# Changing a minibinder for intraflagellar transport protein 172 homolog

Target, intraflagellar transport protein 172 homolog: MRGLDKADAYHTWGELRDVLFDLVDNMSKSSDANSPPHAEFESLLLIAHYYANRSAFQPHKSLEELATKLAISLLRHTDIIPADKAFYEAGMMCRSVGWENAAFVFLNRYLDISEAIEEGSLDMLDHSDFQDTDIPFEIPLPEKAYLTNQQHEEVKEWVLAVSMDQKVEQVLPRDERNCYEASLIAPDTGIRSQPCVVTGYPVLKSPMEFKRPGMVANKDDWNKIIMAAKVSHSPELNDVLKFIGVWCGSTPNPSYSFQ

Starting binder: SKYELLKSIVKFANMQYFIAYWPIKSYEKEIAEDPGHPDAPDMKAAIIDLKPYQAKAKKAFHQAMALFDRVADGEDVSDDDLDALFALVEQL

All structures and outcomes here are computed from predicted interfaces, not measured.

## The middle of binder helix 1

The first mutant carries N14A, and its predicted engagement of the target wanes. The change trades a polar amide for a methyl group. Neither the starting design nor the mutant is placed reliably on the target, so no contact explains the difference. The starting design remains the baseline.

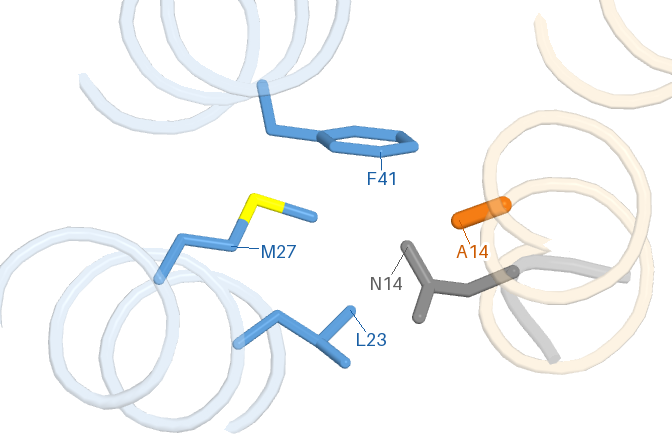
Binder change N14A near target L23, M27 and F41, with the old side chain gray, the new one orange and target residues blue. Each close-up shows one of several predicted models, with close polar atoms joined by dashes; the discussion ignores those that don't recur across predictions.

The Y17F, F18L, Y21W mutant is predicted to bind the target worse. Along helix 1, it removes a hydroxyl, replaces a ring with a branched chain and enlarges another ring. Its placement is also uncertain, and the three effects cannot be separated. None is kept.

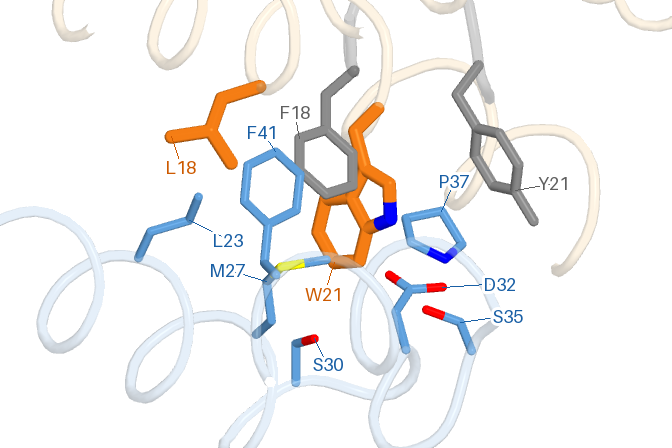
Binder changes F18L and Y21W near target L23, M27, D32, P37 and F41.

## The target-facing sides of both helices

After M65L, the predicted affinity is about the same. The new leucine on helix 2 rests against target W13, a reasonable hydrophobic pairing, whereas the methionine has no dependable contacts to compare. The baseline keeps M65.

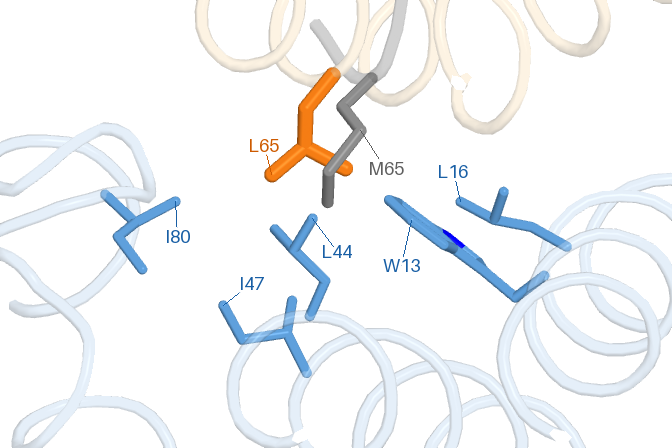
Binder change M65L near target W13, L16, L44, I47 and I80.

With K11R, modelled engagement of the target intensifies. Where the lysine has no settled position on the target, the arginine on helix 1 lies against target V19 and forms a salt bridge with target D22. Its longer reach and broad charged tip plausibly help fix the binder's orientation. This mutant becomes the baseline.

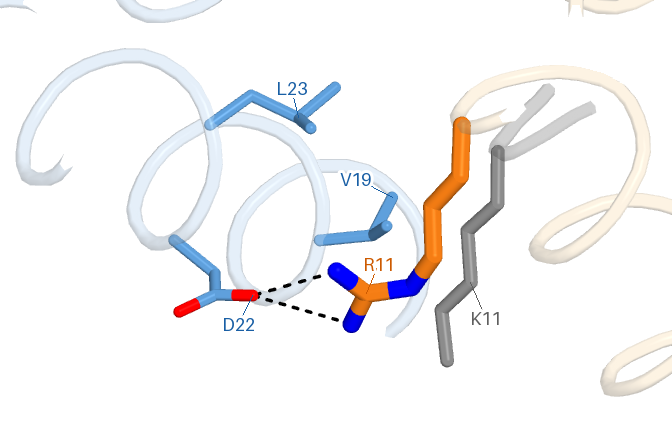
Binder change K11R near target V19, D22 and L23.

## Around target T12, W13 and L16

The Y3I, F68E, D76E mutant is expected to bind far worse. In the baseline, binder Y3 touches target H11 and T12 and hydrogen-bonds to T12, binder F68 covers target T12 and L16, and loop residue D76 has no steady partner. The mutant loses its defined placement. A charge against hydrophobic L16 is a likely cost, as is the missing tyrosine hydroxyl, but neither is isolated. The baseline stands.

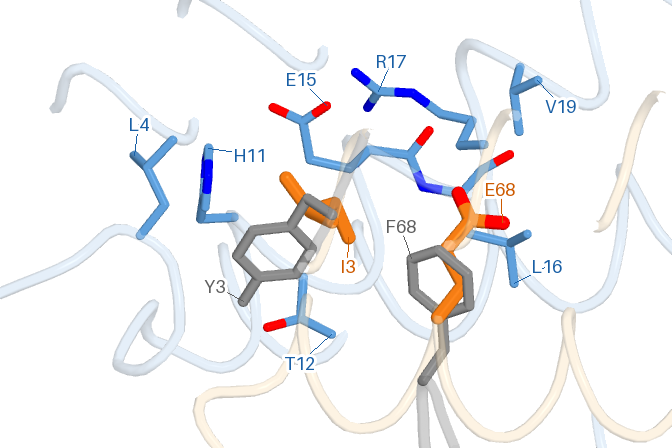
Binder changes F68E and Y3I, laid onto the earlier design's pose, near target H11, T12, E15 and L16.

After M65F, A72V and D73N, the computed affinity is much lower. Beforehand, binder M65 meets target L16 and L44, binder A72 sits against target A9, T12 and W13, and binder D73 forms a salt bridge with target K85. The mutant no longer docks reliably. Neutralizing D73 could contribute, as could the added bulk on helix 2. The set is dropped.

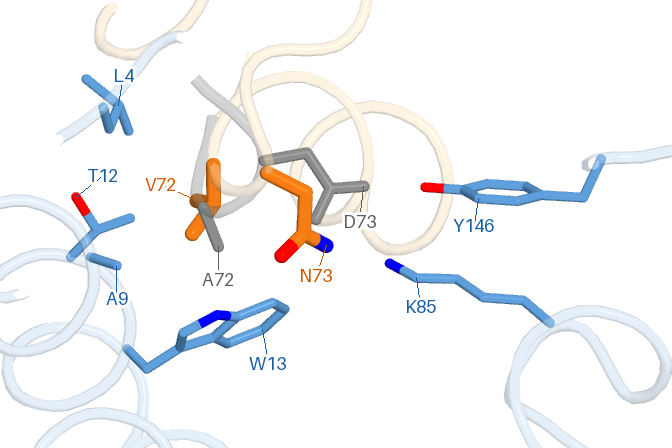
Binder changes A72V and D73N near target A9, T12, W13 and K85.

For the F18I, D69Y mutant, predicted engagement falls sharply. Baseline F18 touches target M27, D32 and P37, while baseline D69 lies against target W13 and pairs with target K85. The mutant's position on the target is unresolved. Tyrosine cannot supply that salt bridge, which may matter, although F18I could share the blame. Neither change is kept.

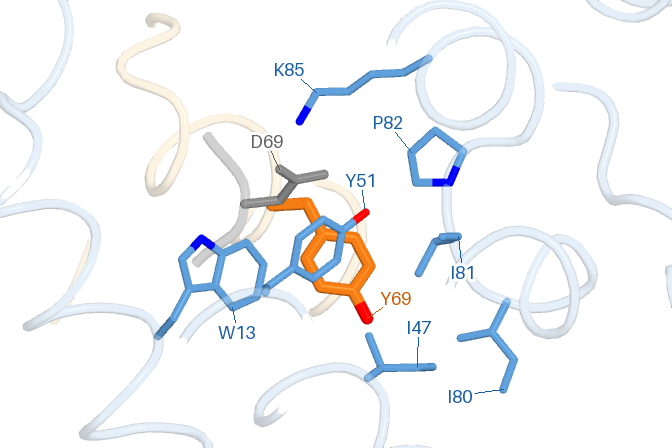
Binder change D69Y near target W13, Y51, I81, P82 and K85.

The F68Y mutant is predicted to bind far worse. A single added hydroxyl on the ring that covers target T12 and L16 leaves the binder without a dependable placement. The site probably has little room or no partner for a polar group, which also fits the earlier mutant containing F68E. F68 stays.

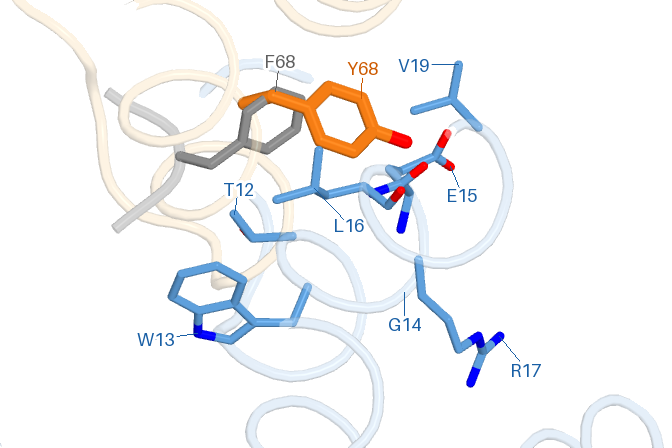
Binder change F68Y, laid onto the earlier design's pose, near target T12, W13, L16 and V19.

After M65F alone, the modelled affinity is higher. Phenylalanine retains methionine's contacts with target L16 and L44 and adds target W13 and I47. A broad, rigid ring seems to fill this hydrophobic patch better than a flexible chain. The earlier loss with M65F therefore appears to depend on A72V, D73N or the combination. M65F joins the baseline.

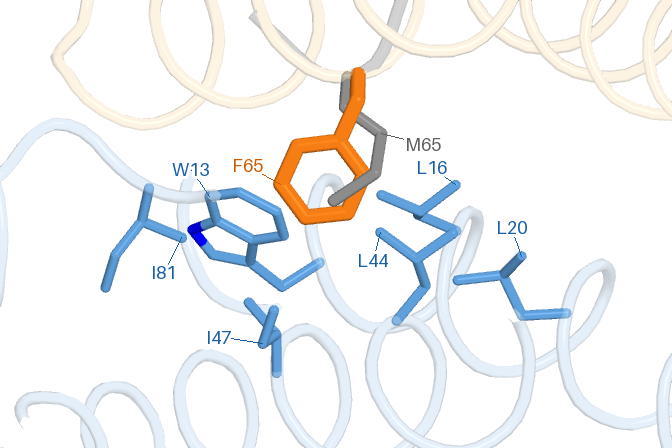
Binder change M65F near target W13, L16, L20, L44, I47 and I81.

With F18Q and A72V together, computed engagement wanes steeply. In the baseline, F18 meets target M27, D32 and P37, and A72 fits against target T12 and W13. The mutant finds no convincing placement, so its contacts cannot show whether the lost ring or the bulkier valine is responsible. The baseline is unchanged.

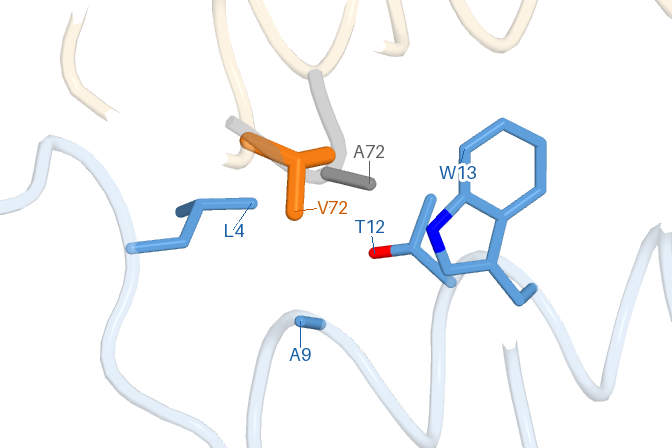
Binder change A72V near target L4, A9, T12 and W13.

## The rim at target P37 and the patch at target W13

The F18Q, V71A mutant is expected to bind the target better. Q18 keeps only the contact with target M27. On helix 2, V71 rests on target T12, whereas A71 just grazes target L4 and T12. Elsewhere, binder Y17 gains a hydrogen bond to target E40 and binder Y21 reaches target P36, so the benefit may come from a small shift of helix 1. F18Q is evidently tolerable in this setting. Both changes enter the baseline.

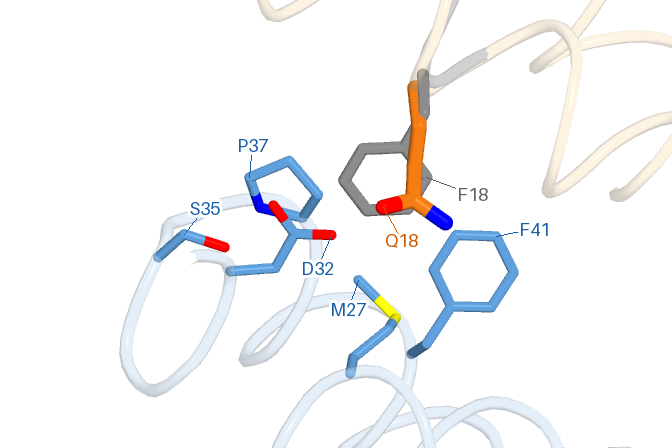
Binder change F18Q near target M27, D32, S35, P37 and F41.

After Y3H, R11H and F65L, the predicted affinity is far lower. The changes replace the binder tyrosine that hydrogen-bonds to target T12, the arginine paired with target D22, and the ring spanning target W13, L16, L44 and I47. No reliable docking remains. Undoing two earlier gains is a plausible cause, since histidine is short and mostly neutral and leucine covers less surface. The set is discarded.

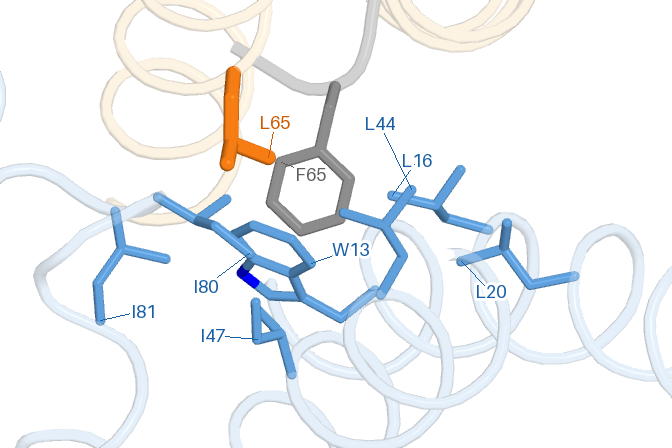
Binder change F65L near target W13, L16, L20, L44 and I47.

With F61M, A72V and D76E, modelled engagement intensifies. M61 keeps phenylalanine's contact with target L44 but loses target F41, and position 76 still has no steady partner. V72 stays on target W13, trades target T12 for target L4 and makes a backbone-to-backbone hydrogen bond with L4.

Binder K7 and V10 now reach target L16, and binder F68 reaches target W13. In exchange, binder Y3 loses target H11 and its hydrogen bond to target T12, and binder Y17 loses target P37. A72V appeared in two much weaker mutants, so its effect seems to depend on context, and no single change can take the credit. All three are carried forward.

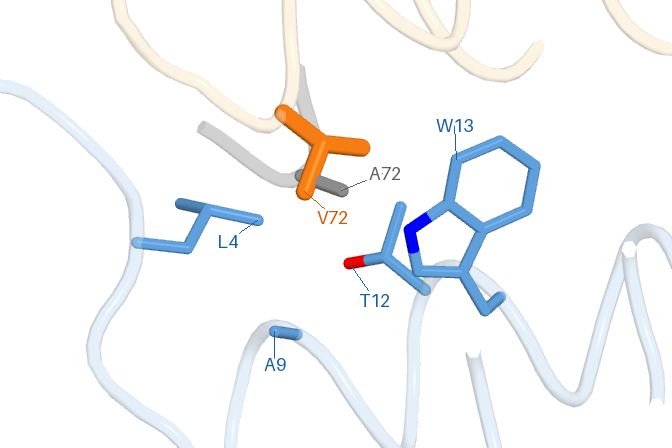
Binder change A72V near target L4, A9, T12 and W13.

## Around target K85 and F41

The P23K, A66L, D69L mutant is predicted to bind far worse. Position 23 stays clear of the target, and L66 only brushes target I80. L69 keeps aspartate's contacts with target W13 and Y51 and adds target I81 and P82, but gives up the hydrogen bond to Y51 and the salt bridge with target K85. Binder D73 gains contact with K85, while binder K7, Q18 and H62 lose target V19, M27 and I80, respectively.

As with D69Y, the likeliest reading is that extra hydrophobic surface cannot replace the carboxylate, though neither change is tested alone. The baseline stands.

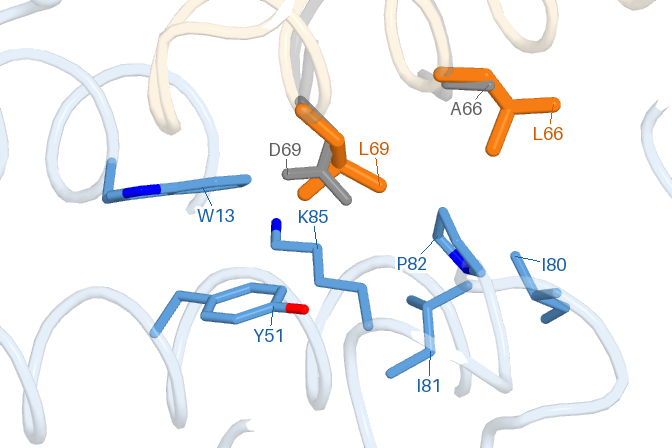
Binder changes D69L and A66L near target W13, Y51, I80, I81, P82 and K85.

After N14A, Q54M and A71V, the computed affinity is higher. A14 keeps asparagine's contact with target F41 but loses target L23. Positions 54 and 71 have no steady target contact before or after. Binder Y17 regains target P37 and its hydrogen bond to target E40, and binder Q18 hydrogen-bonds to target D32. Binder H62, V72 and E75 lose side contacts with target I80, L4 and Y146, respectively.

The smaller alanine may let helix 1 settle closer. However, N14A alone did worse in the starting design, so any benefit would depend on its surroundings. All three changes enter the baseline, restoring the original V71.

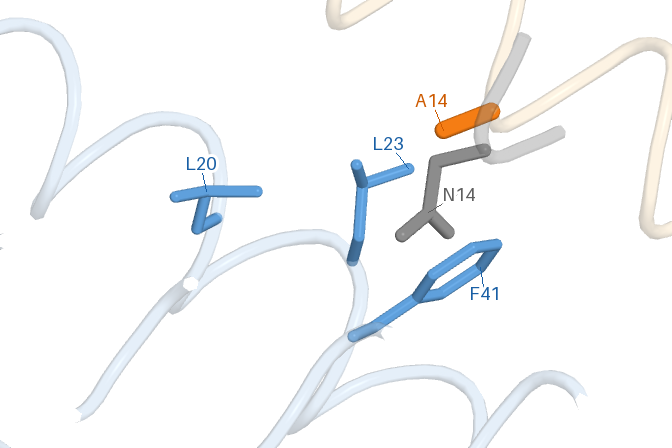
Binder change N14A near target L20, L23 and F41.

With D73F, predicted engagement wanes sharply. The ring still touches target K85 and removes a like-charge approach to target E89, but the salt bridge with K85 disappears, as does the backbone hydrogen bond between binder V72 and target L4. New contacts from binder F65, V72 and E75 to target I80, T12 and Y146 do not compensate. The charge pair seems worth more than the nearby repulsion costs, consistent with the loss in the D73N-containing mutant. D73 stays.

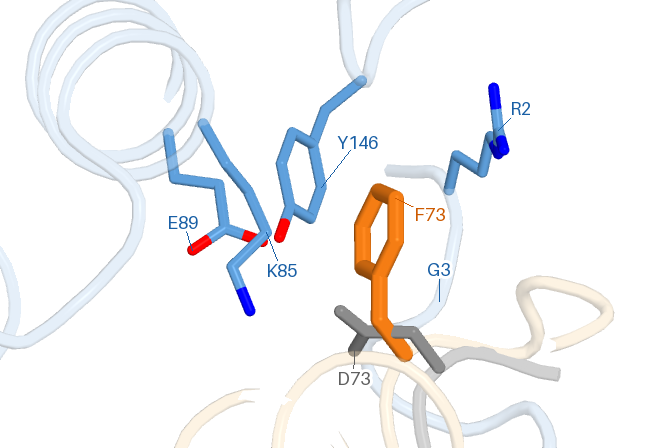
Binder change D73F near target R2, G3, K85, E89 and Y146.

## What the target wants

The best design is the baseline established by N14A, Q54M and A71V. It has a confidently modelled interface and is predicted to bind far better than the start, from which it differs by K11R, N14A, F18Q, Q54M, F61M, M65F, A72V and D76E.

Final binder: SKYELLKSIVRFAAMQYQIAYWPIKSYEKEIAEDPGHPDAPDMKAAIIDLKPYMAKAKKAMHQAFALFDRVVDGEEVSDDDLDALFALVEQL

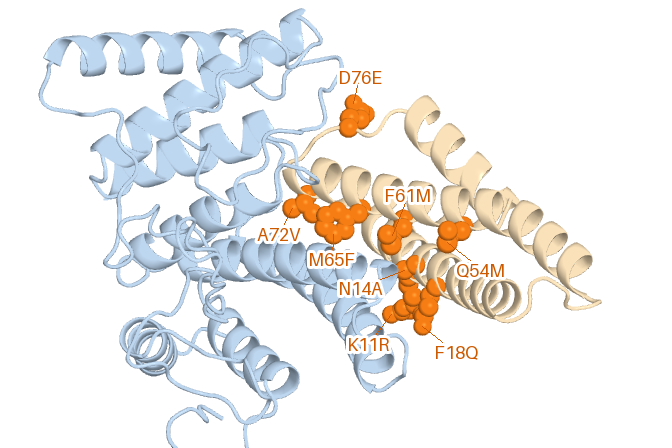
The whole final complex, with the target pale blue, the binder pale orange and side chains that differ from the start as orange spheres.

The predictions favor a hydrophobic center on binder helix 2. Phenylalanines at 65 and 68 together cover target T12, W13, L16, L44 and I47. Beside them, binder M61 meets target F41 and L44, while binder V72 touches target W13 and bonds through its backbone to target L4. Acidic side chains are favored at binder positions 69 and 73, where both pair with target K85 and D69 also hydrogen-bonds to target Y51. Binder K58 adds a salt bridge with target E40.

On helix 1, the predictions favor arginine at 11, although the final model retains only its contact with target V19 and not its salt bridge. Binder K7 pairs with target E15, and binder V10 and A14 offer small nonpolar surfaces to target L16 and F41. At the rim, binder Y17 and Q18 hydrogen-bond to target E40 and D32, while binder Y3 rests on target L4 and T12 and binder Y21 on target P36 and P37.

The models argue against polar groups at binder position 68 and against trading the acids at 69 or 73 for hydrophobic bulk, even where this adds contacts. The choices at 14, 18, 61 and 72 are less certain, because their gains appear only in combination with other changes.